The target is a DUF4468 domain-containing protein from Acinetobacter gerneri.

Target sequence: MFKSILTMSSIFYALSAATLSFATPVIVKDDQISDLIKKVEYRSQQDEKQITKIENQMLDRASWNIKCKYKVFDDTKVCLMQKGDLSVLHLNNQFIVNIGEKVLKNSMVSVKIDNHKIFQDREGLFRNANTMIEQFKRGNFVFARYVTSSKNQEIERKISLAGFTEAFNDMESQFLSLNNENKMKNL

Starting nanobody, with each chain numbered sequentially: DVQLVESGGGLVQPGGSLRLSCAASGFTFGFYAMSWFRQAPGKEREFIGAIDLFEDSTYYAVSEKGRFTISRDNSKNTLYLQMNSLRPEDTAVYYCAAGRLSSAGSSAEDAQYWGQGTLVTVSS

Modelled complex:
């Protein structure tokens, strides 16, 4: 990974140093050395772009926090994934989307994914949220507007959906694994 | 209509124990973090501790660590506060509160719903 980039950079550096070593006995055409240097530079640039892309994808996934638990006494499975004011909850057989913190009692929470129609709820807790989740998977941004109880002030939020699908699939994989863990506990 | 109703308060001697209950209705209890606060005469409302919907993320005000235990039973929509080694300075009205998942607990401003309170008196 980083060693590969340093190795490509070291090769370029070594070629430059080798060029200085050829000062006396053998005539090497400048065009051939220039072409080689350009090829090495191009490969190094492409490697850097790919590493940056992978790093951004890892950061996007890491921006979503996932927590799962099987509640033995309730016989319930729960997983939560969160980024900022946005949470997605998987509770047994239902998905619930929560948007907003400290929402003023009885005020309206409005949620819009990209340019799609607005979802509204007075609690900011959208039950049976399969449609919203499918829009999250395809979308780029969630826009939310709600009134906070702490300041009685309207707030607008913009939350990036980068990494959402990967995090959601990871959450669902963990959710399914909760059944396997319960076999060992003899439930 | 949302209701939080505390019970179990009363008179107890120093060193005694008491368990408070908070019965919840009118909202989806399992999706809320729950917390306990208290207010002594002439003082501001004080945070005691909170428990999230996973029941494994509990945290307490530093002054209450080790004496008080918060628990919840989602099948009964009930929050509990077990108080041990009670002292006269624990005398107060005790309130339960409900708030959102990520910020419920450390500040009264974070709570969305409140109970009416139950009085605890610790006296000889």
């Amino acid at each position: 990974m980083f060693k590969s980039i340093l190795t490509m950079s070291s090769i370029f550096y070594a070629l430059s140093a080798a060029t200085l070593s050829f000062a006396t006995p053998v005539i090497v055409k400048d065009d051939q050395i220039s072409d080689l240097i350009k090829k090495v530079e191009y490969r190094s640039q492409q490697d850097e772009k790919q590493i940056t892309k992978i790093e951004n994808q890892m950061l996007d996934r890491a921006s979503w926090n996932i927590k799962c638990k099987y509640k033995v006494f309730d016989d319930t499975k729960v997983c939560l994934m969160q980024k900022g004011d946005l949470s997605v909850l998987h509770l047994n057989n239902q998905f619930i989307v929560n948007i907003g913190e400290k929402v003023l009692k009885n005020s309206m929470v409005s949620v819009k994914i990209d340019n799609h129609k607005i979802f509204q709820d007075r609690e900011g807790l959208f039950r049976n949220a399969n449609t919203m989740i499918e829009q999250f998977k395809r979308g780029n941004f969630v826009f939310a507007r709600y009134v906070t109880s702490s300041k009685n002030q309207e707030i607008e939020r913009k939350i990036s959906l980068a990494g959402f699908t990967e995090a959601f699939n990871d959450m669902e994989s963990q959710f399914l694994s909760l059944n396997n863990e319960n076999k060992m506990k003899n439930l | 209509d949302v209701q939080l109703v505390e019970s179990g308060g009363g008179l107890v001697q120093p060193g005694g124990s008491l368990r408070l209950s908070c019965a919840a209705s009118g909202f989806t209890f399992g999706f809320y973090a729950m917390s306990w606060f208290r207010q002594a005469p002439g003082k501001e409302r004080e945070f005691i501790g909170a428990i999230d919907l996973f029941e494994d993320s509990t945290y307490y005000a530093v002054s209450e660590k080790g004496r008080f235990t918060i628990s919840r039973d989602n099948s009964k929509n009930t929050l509990y506060l077990q108080m041990n080694s009670l002292r006269p300075e624990d005398t107060a009205v005790y309130y339960c509160a409900a708030g959102r998942l990520s910020s419920a607990g450390s500040s009264a401003e974070d709570a969305q719903y409140w109970g009416q309170g139950t009085l605890v008196t610790v006296s000889s």

Every structure and every effect on binding here is a computed prediction, not a measurement.

## Variant 1: position 101

We begin in the nanobody's CDR3, with phenylalanine in place of Leu101, and get a better predicted binder. The starting design cannot be placed reliably on the target. This one can, with Phe101 lying against the target's Leu80, Ser87, Leu89, Ile96, Asn98 and Leu125. These strand residues form a largely hydrophobic patch, which a broad aromatic ring plausibly covers better than leucine does. The variant becomes our incumbent, the design on which further changes are made.

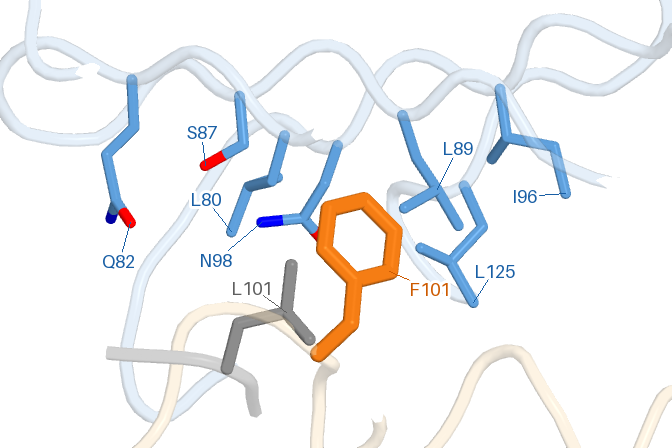
Phenylalanine (orange) in place of Leu101 (gray), with target residues including Leu80, Leu89, Ile96 and Leu125 in blue. Dashes in these pictures mark polar contacts in a single prediction; a bond that most other predictions lack is treated as absent in the text.

## Variant 2: position 32

Alanine in place of Tyr32, in CDR1, scores below the incumbent. The tyrosine rests against the target's Leu125, part of the same patch that Phe101 covers. With alanine, the model no longer settles on a binding mode, perhaps because a methyl group is too small to supply that packing.

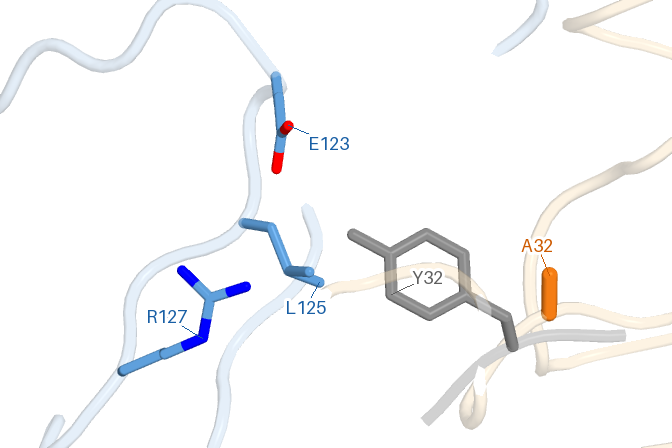
Alanine in place of Tyr32, with the target's Glu123, Leu125 and Arg127.

## Variant 3: position 53

In CDR2, aspartate in place of Leu53 is computed to be highly unfavorable. Leu53 touches the target's Val78 and Leu89 while its backbone hydrogen-bonds to Lys71. After the change, the nanobody's placement is uncertain. The likely problem is the cost of stripping water from a carboxylate to set it against hydrophobic side chains.

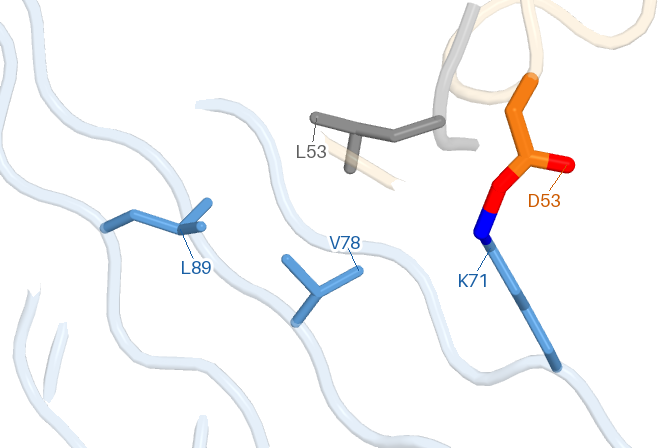
Aspartate in place of Leu53, with the target's Lys71, Val78 and Leu89.

## Variant 4: positions 56 and 113

Glycine in place of Asp56, together with tryptophan in place of Tyr113, gives a poorer predicted binder. In the incumbent's CDR2, Asp56 forms a salt bridge with the target's Lys67 and leans on Lys69. In CDR3, Tyr113 hydrogen-bonds to the target's Glu123. The variant yields no dependable complex. Losing either the charge or the hydroxyl could be responsible, and we cannot separate the two.

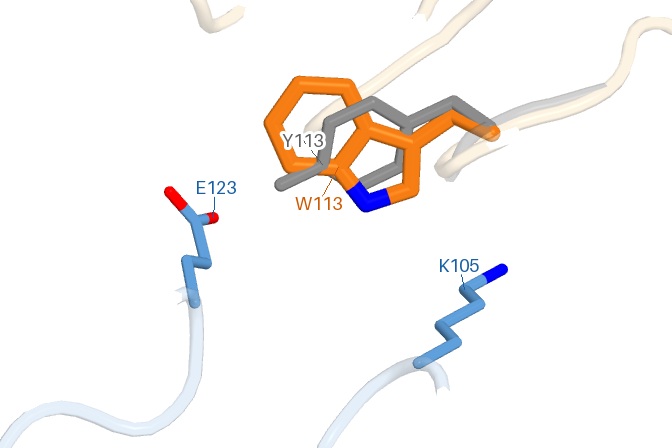
Tryptophan in place of Tyr113, overlaid on the incumbent's pose, with the target's Lys105 and Glu123.

## Variant 5: positions 52 and 100

With serine in place of Asp52 and isoleucine in place of Arg100, we expect a weaker binder. Asp52, in CDR2, pairs with the target's Lys67. Arg100, in CDR3, lies along the target's Asn98 and Val103, hydrogen-bonding to Asn98 and the backbone of Glu123. Serine has no charge and isoleucine's side chain cannot donate hydrogen bonds, so either may explain why the model is now unsure how the proteins meet.

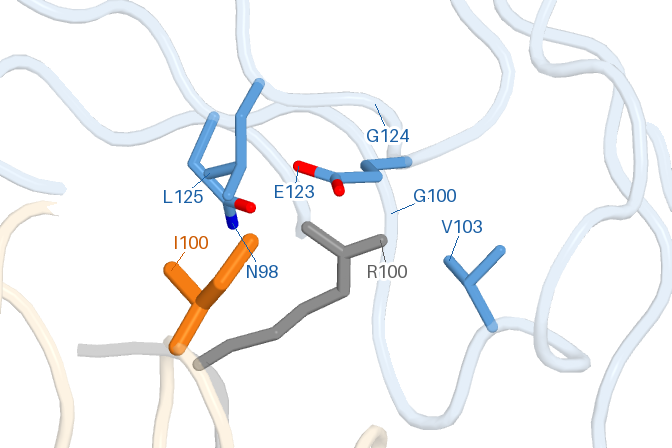
Isoleucine in place of Arg100, overlaid on the incumbent's pose, with the target's Asn98, Val103 and Glu123.

## Variant 6: positions 31 and 101

Next come aspartate in place of Phe31 and isoleucine in place of Phe101, a pair that scores far below the incumbent. Phe31, in CDR1, covers the target's Leu89, Leu91, Gln94 and Ile96, so its footprint overlaps that of Phe101. No reliable arrangement emerges for the variant. Removing both rings while bringing a charge to this nonpolar surface is probably costly, though each change's share is unknown.

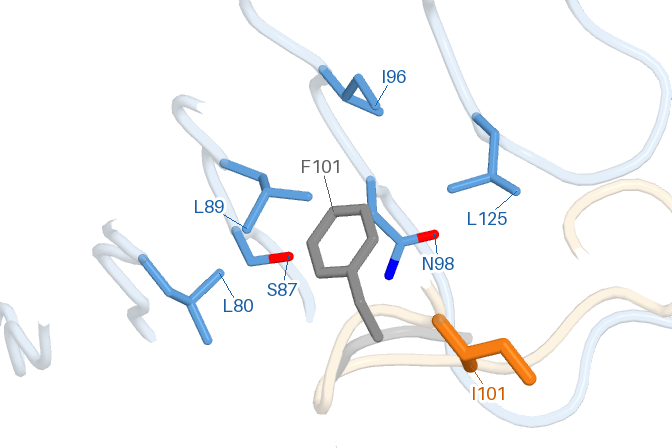
Isoleucine in place of Phe101, with the target's Leu80, Leu89, Ile96 and Leu125.

## Variant 7: position 54

Tryptophan in place of Phe54, in CDR2, is computed to be unfavorable. Phe54 nestles among the target's Lys67, Cys68, Lys69, Val78 and Leu80, and its backbone hydrogen-bonds to Lys69. Tryptophan is also aromatic, yet it leaves the binding mode unresolved. This suggests that size and shape matter here, and that the larger indole fits poorly.

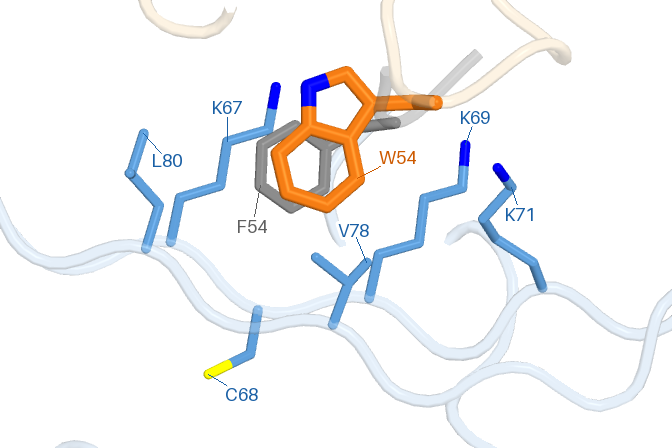
Tryptophan in place of Phe54, with the target's Lys67, Lys69, Val78 and Leu80.

## Variant 8: positions 30 and 101

Valine in place of Gly30, combined with leucine in place of Phe101, scores about level with the incumbent. Position 30, in CDR1, makes no lasting contact with the target before or after. Leu101 reaches only the target's Leu80 and Asn98, a smaller footprint than the ring's. Valine may compensate indirectly, but the contacts do not explain the tie. We keep Gly30 and Phe101.

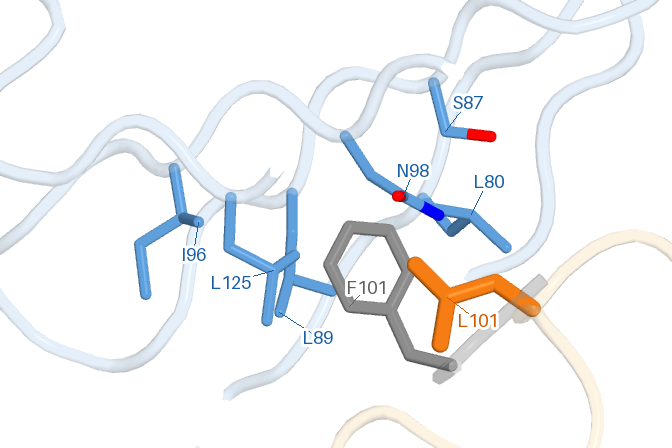
Leucine in place of Phe101, with the target's Leu80, Leu89, Asn98 and Leu125.

## Variant 9: positions 31 and 112

Leucine in place of Phe31 and tyrosine in place of Gln112 are expected to make a stronger binder. Leu31 retains the target's Leu91 and Ile96 but gives up Leu89 and Gln94. In CDR3, Gln112 only grazes the target, whereas Tyr112 lies against its Lys105 and Glu123 and hydrogen-bonds to the backbone of Asn106 and Arg122. The target's Glu123 also gains a hydrogen bond from the nanobody's Tyr32 and packing from Arg100.

A closer fit to these target loops is a plausible explanation, although the changes arrive together. Both pass into the new incumbent.

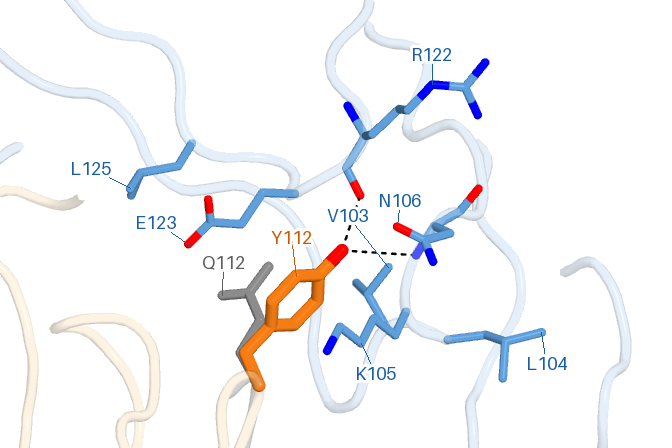
Tyrosine in place of Gln112, with the target's Lys105, Asn106, Arg122 and Glu123.

## Variant 10: positions 31 and 101

Phenylalanine in place of Leu31, with leucine in place of Phe101, is a poorer predicted binder. Phe31 recovers its earlier contacts, but Leu101 holds only the target's Leu89, Asn98 and Leu125. Elsewhere, the nanobody's Arg100 stops packing against target Asn98, and its Glu109 loses both packing and a salt bridge with target Lys102. A ring at 31 apparently cannot stand in for a ring at 101.

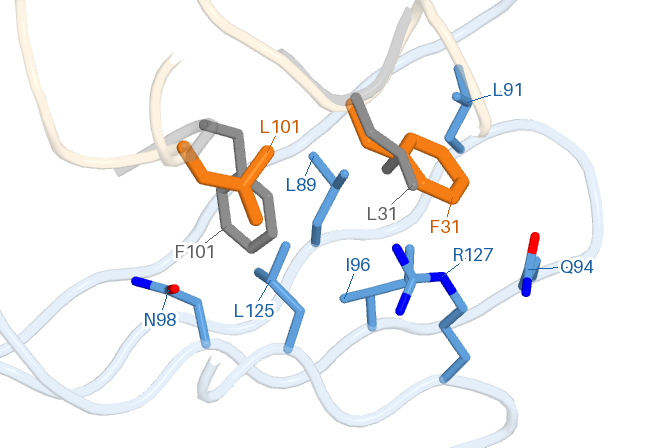
Leucine in place of Phe101 and phenylalanine in place of Leu31, with the target's Leu89, Leu91, Ile96 and Leu125.

## Variant 11: positions 32 and 113

Asparagine in place of Tyr32, plus phenylalanine in place of Tyr113, is computed to be strongly unfavorable. Both tyrosines hydrogen-bond to the target's Glu123. Asn32 has no stable contact, and Phe113, lacking the hydroxyl, merely brushes the target's Lys105. The nanobody's Arg100 also loses its bonds to the backbone of target Ile99 and Gly100, and a new contact between nanobody Asn74 and target Asp74 does not make up the difference. The pair seems to unravel the polar network around Glu123.

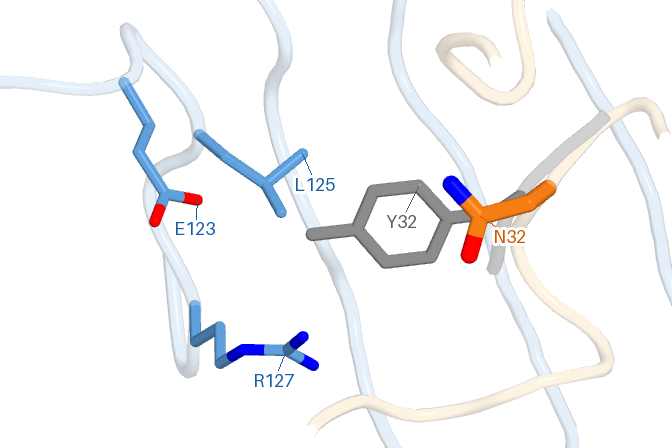
Asparagine in place of Tyr32, with the target's Glu123, Leu125 and Arg127.

## Variant 12: position 112

Glutamate in place of Tyr112 scores below the incumbent. It keeps none of the tyrosine's packing or hydrogen bonds to the target loops, and the nanobody's Tyr32 and Arg100 lose hydrogen bonds too. The missing ring and hydroxyl probably matter, and repulsion from the target's Glu123 may add to the cost.

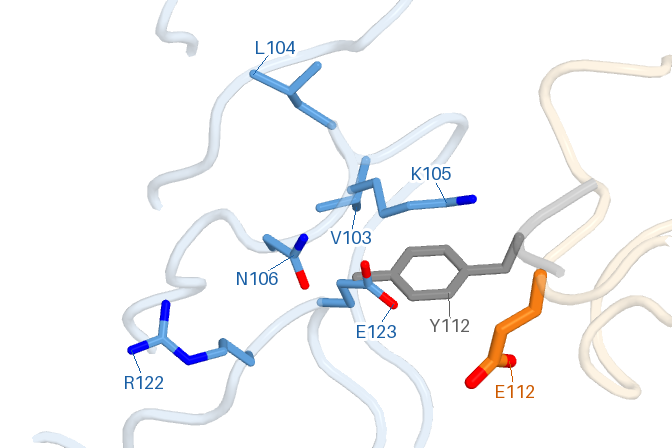
Glutamate in place of Tyr112, with the target's Lys105, Asn106, Arg122 and Glu123.

## Variant 13: position 112

What about arginine in place of Tyr112? It is expected to be a weaker binder. Arg112 touches the target's Glu123 and hydrogen-bonds to the backbone of Arg122 and Glu123, but misses Lys105 and Asn106. The nanobody's Arg100 no longer packs against Glu123. Since both charges fall short, this site appears to prefer tyrosine's combination of a flat ring and a polar tip.

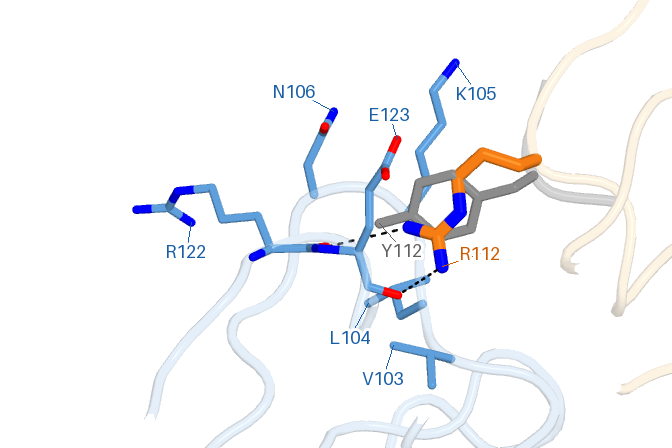
Arginine in place of Tyr112, with the target's Lys105, Asn106, Arg122 and Glu123.

## Variant 14: position 55

Back in CDR2, histidine in place of Glu55 makes a poorer predicted binder. Glu55 forms a salt bridge with the target's Lys71 but also sits near the like charge of Asp74. Histidine engages neither steadily. Meanwhile, the nanobody's Tyr112 trades its bonds to the target backbone at Asn106 and Arg122 for bonding at Glu123. The salt bridge may be worth more than relief from the repulsion.

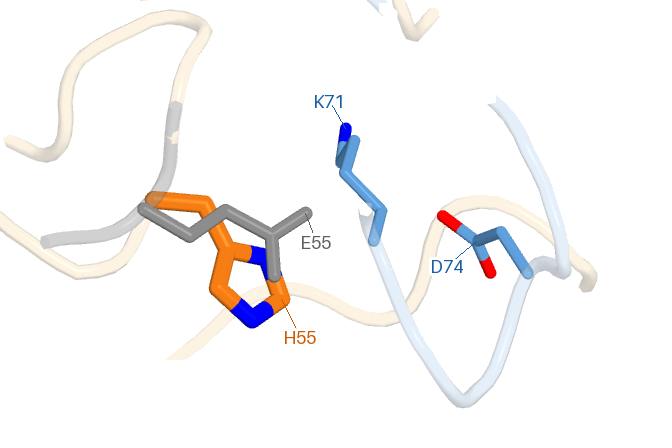
Histidine in place of Glu55, with the target's Lys71 and Asp74.

## Variant 15: positions 56 and 99

Glutamate in place of Asp56, together with alanine in place of Gly99, scores far above the incumbent. The contacts do not explain this. Either acid bridges to the target's Lys67 and Lys69, position 99 has no persistent target contact in either design, and the nanobody's Arg100 even loses its packing against target Glu123.

The longer glutamate might reach the lysines more comfortably, or alanine might stiffen CDR3, but neither change is tested alone. We carry both forward.

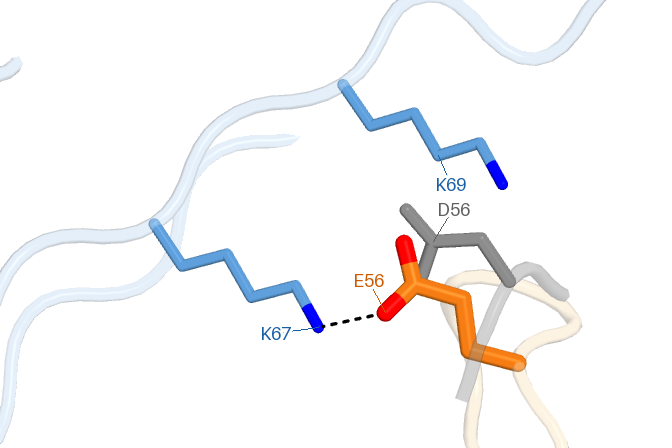
Glutamate in place of Asp56, with the target's Lys67 and Lys69.

## Variant 16: positions 100 and 112

With tyrosine in place of Arg100 and lysine in place of Tyr112, we expect a much weaker binder. In this incumbent, Arg100 hydrogen-bonds to the target backbone at Ile99, Gly100, Glu123 and Gly124. Tyr100 still packs there and bonds to Glu123, but does not reproduce that network. Lys112 exchanges the tyrosine's contacts for a bond to the backbone of target Val103. The nanobody's Tyr32 also lets go of target Glu123 and Leu125, although its Asp110 gains a bond to the backbone of target Lys102. Either change could drive the decline.

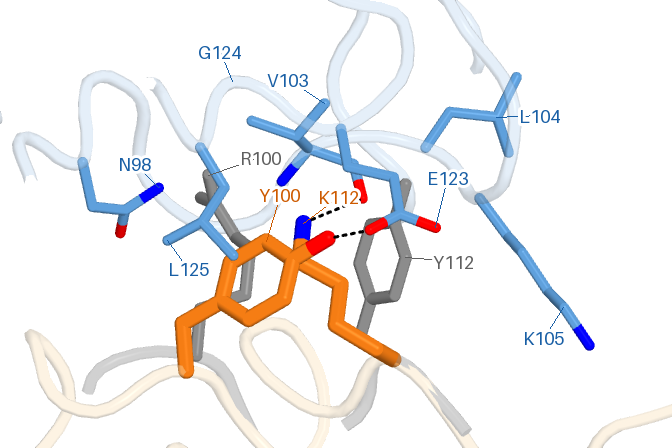
Tyrosine in place of Arg100 and lysine in place of Tyr112, with the target's Asn98, Val103, Lys105 and Glu123.

## Variant 17: position 100

Serine in place of Arg100 is computed to be very unfavorable. Serine manages a hydrogen bond to the target's Asn98, but the bonds to the target backbone disappear, along with packing against Asn98, Val103 and Leu125. The nanobody's Tyr32 and Glu55 lose packing as well. This single change isolates the arginine, whose value probably lies in its long reach and a guanidinium group able to bond to several backbone carbonyls.

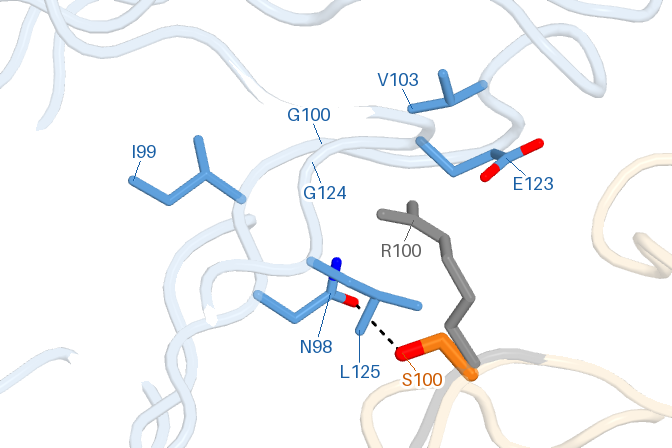
Serine in place of Arg100, with the target's Asn98, Ile99, Gly100, Glu123 and Gly124.

## The best design and its lessons

Variant 15 is the best overall, a far better predicted binder than the start, with a confidently modelled interface. It carries leucine in place of Phe31, glutamate in place of Asp56, alanine in place of Gly99, phenylalanine in place of Leu101 and tyrosine in place of Gln112.

Its sequence: DVQLVESGGGLVQPGGSLRLSCAASGFTFGLYAMSWFRQAPGKEREFIGAIDLFEESTYYAVSEKGRFTISRDNSKNTLYLQMNSLRPEDTAVYYCAAARFSSAGSSAEDAYYWGQGTLVTVSS

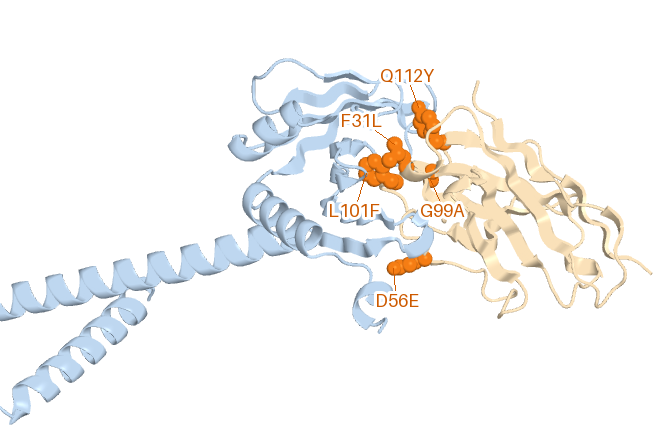
The whole final complex, with the target in pale blue, the nanobody in pale orange and the side chains that differ from the start as orange spheres.

So what does this target want? Over its hydrophobic strands, the predictions favor nonpolar cover from the nanobody: phenylalanine at 101 and 54, and leucine at 53. Position 31 accommodates leucine or phenylalanine.

Opposite the target's Lys67, Lys69 and Lys71, they favor an acidic CDR2, with Asp52, Glu55 and Glu56. The advantage of glutamate at 56 is seen only in company with the nanobody's Ala99.

At the target's loops, they favor side chains that both pack and hydrogen-bond. The nanobody's Arg100 has the strongest support, followed by Tyr112 and Tyr32, while Tyr113 is tested only in paired changes.

Finally, the predictions argue against bringing an acid to the hydrophobic surface, enlarging the ring at 54, giving up the acid at 55, putting a charge at 112, or shortening the side chains at 32 and 100.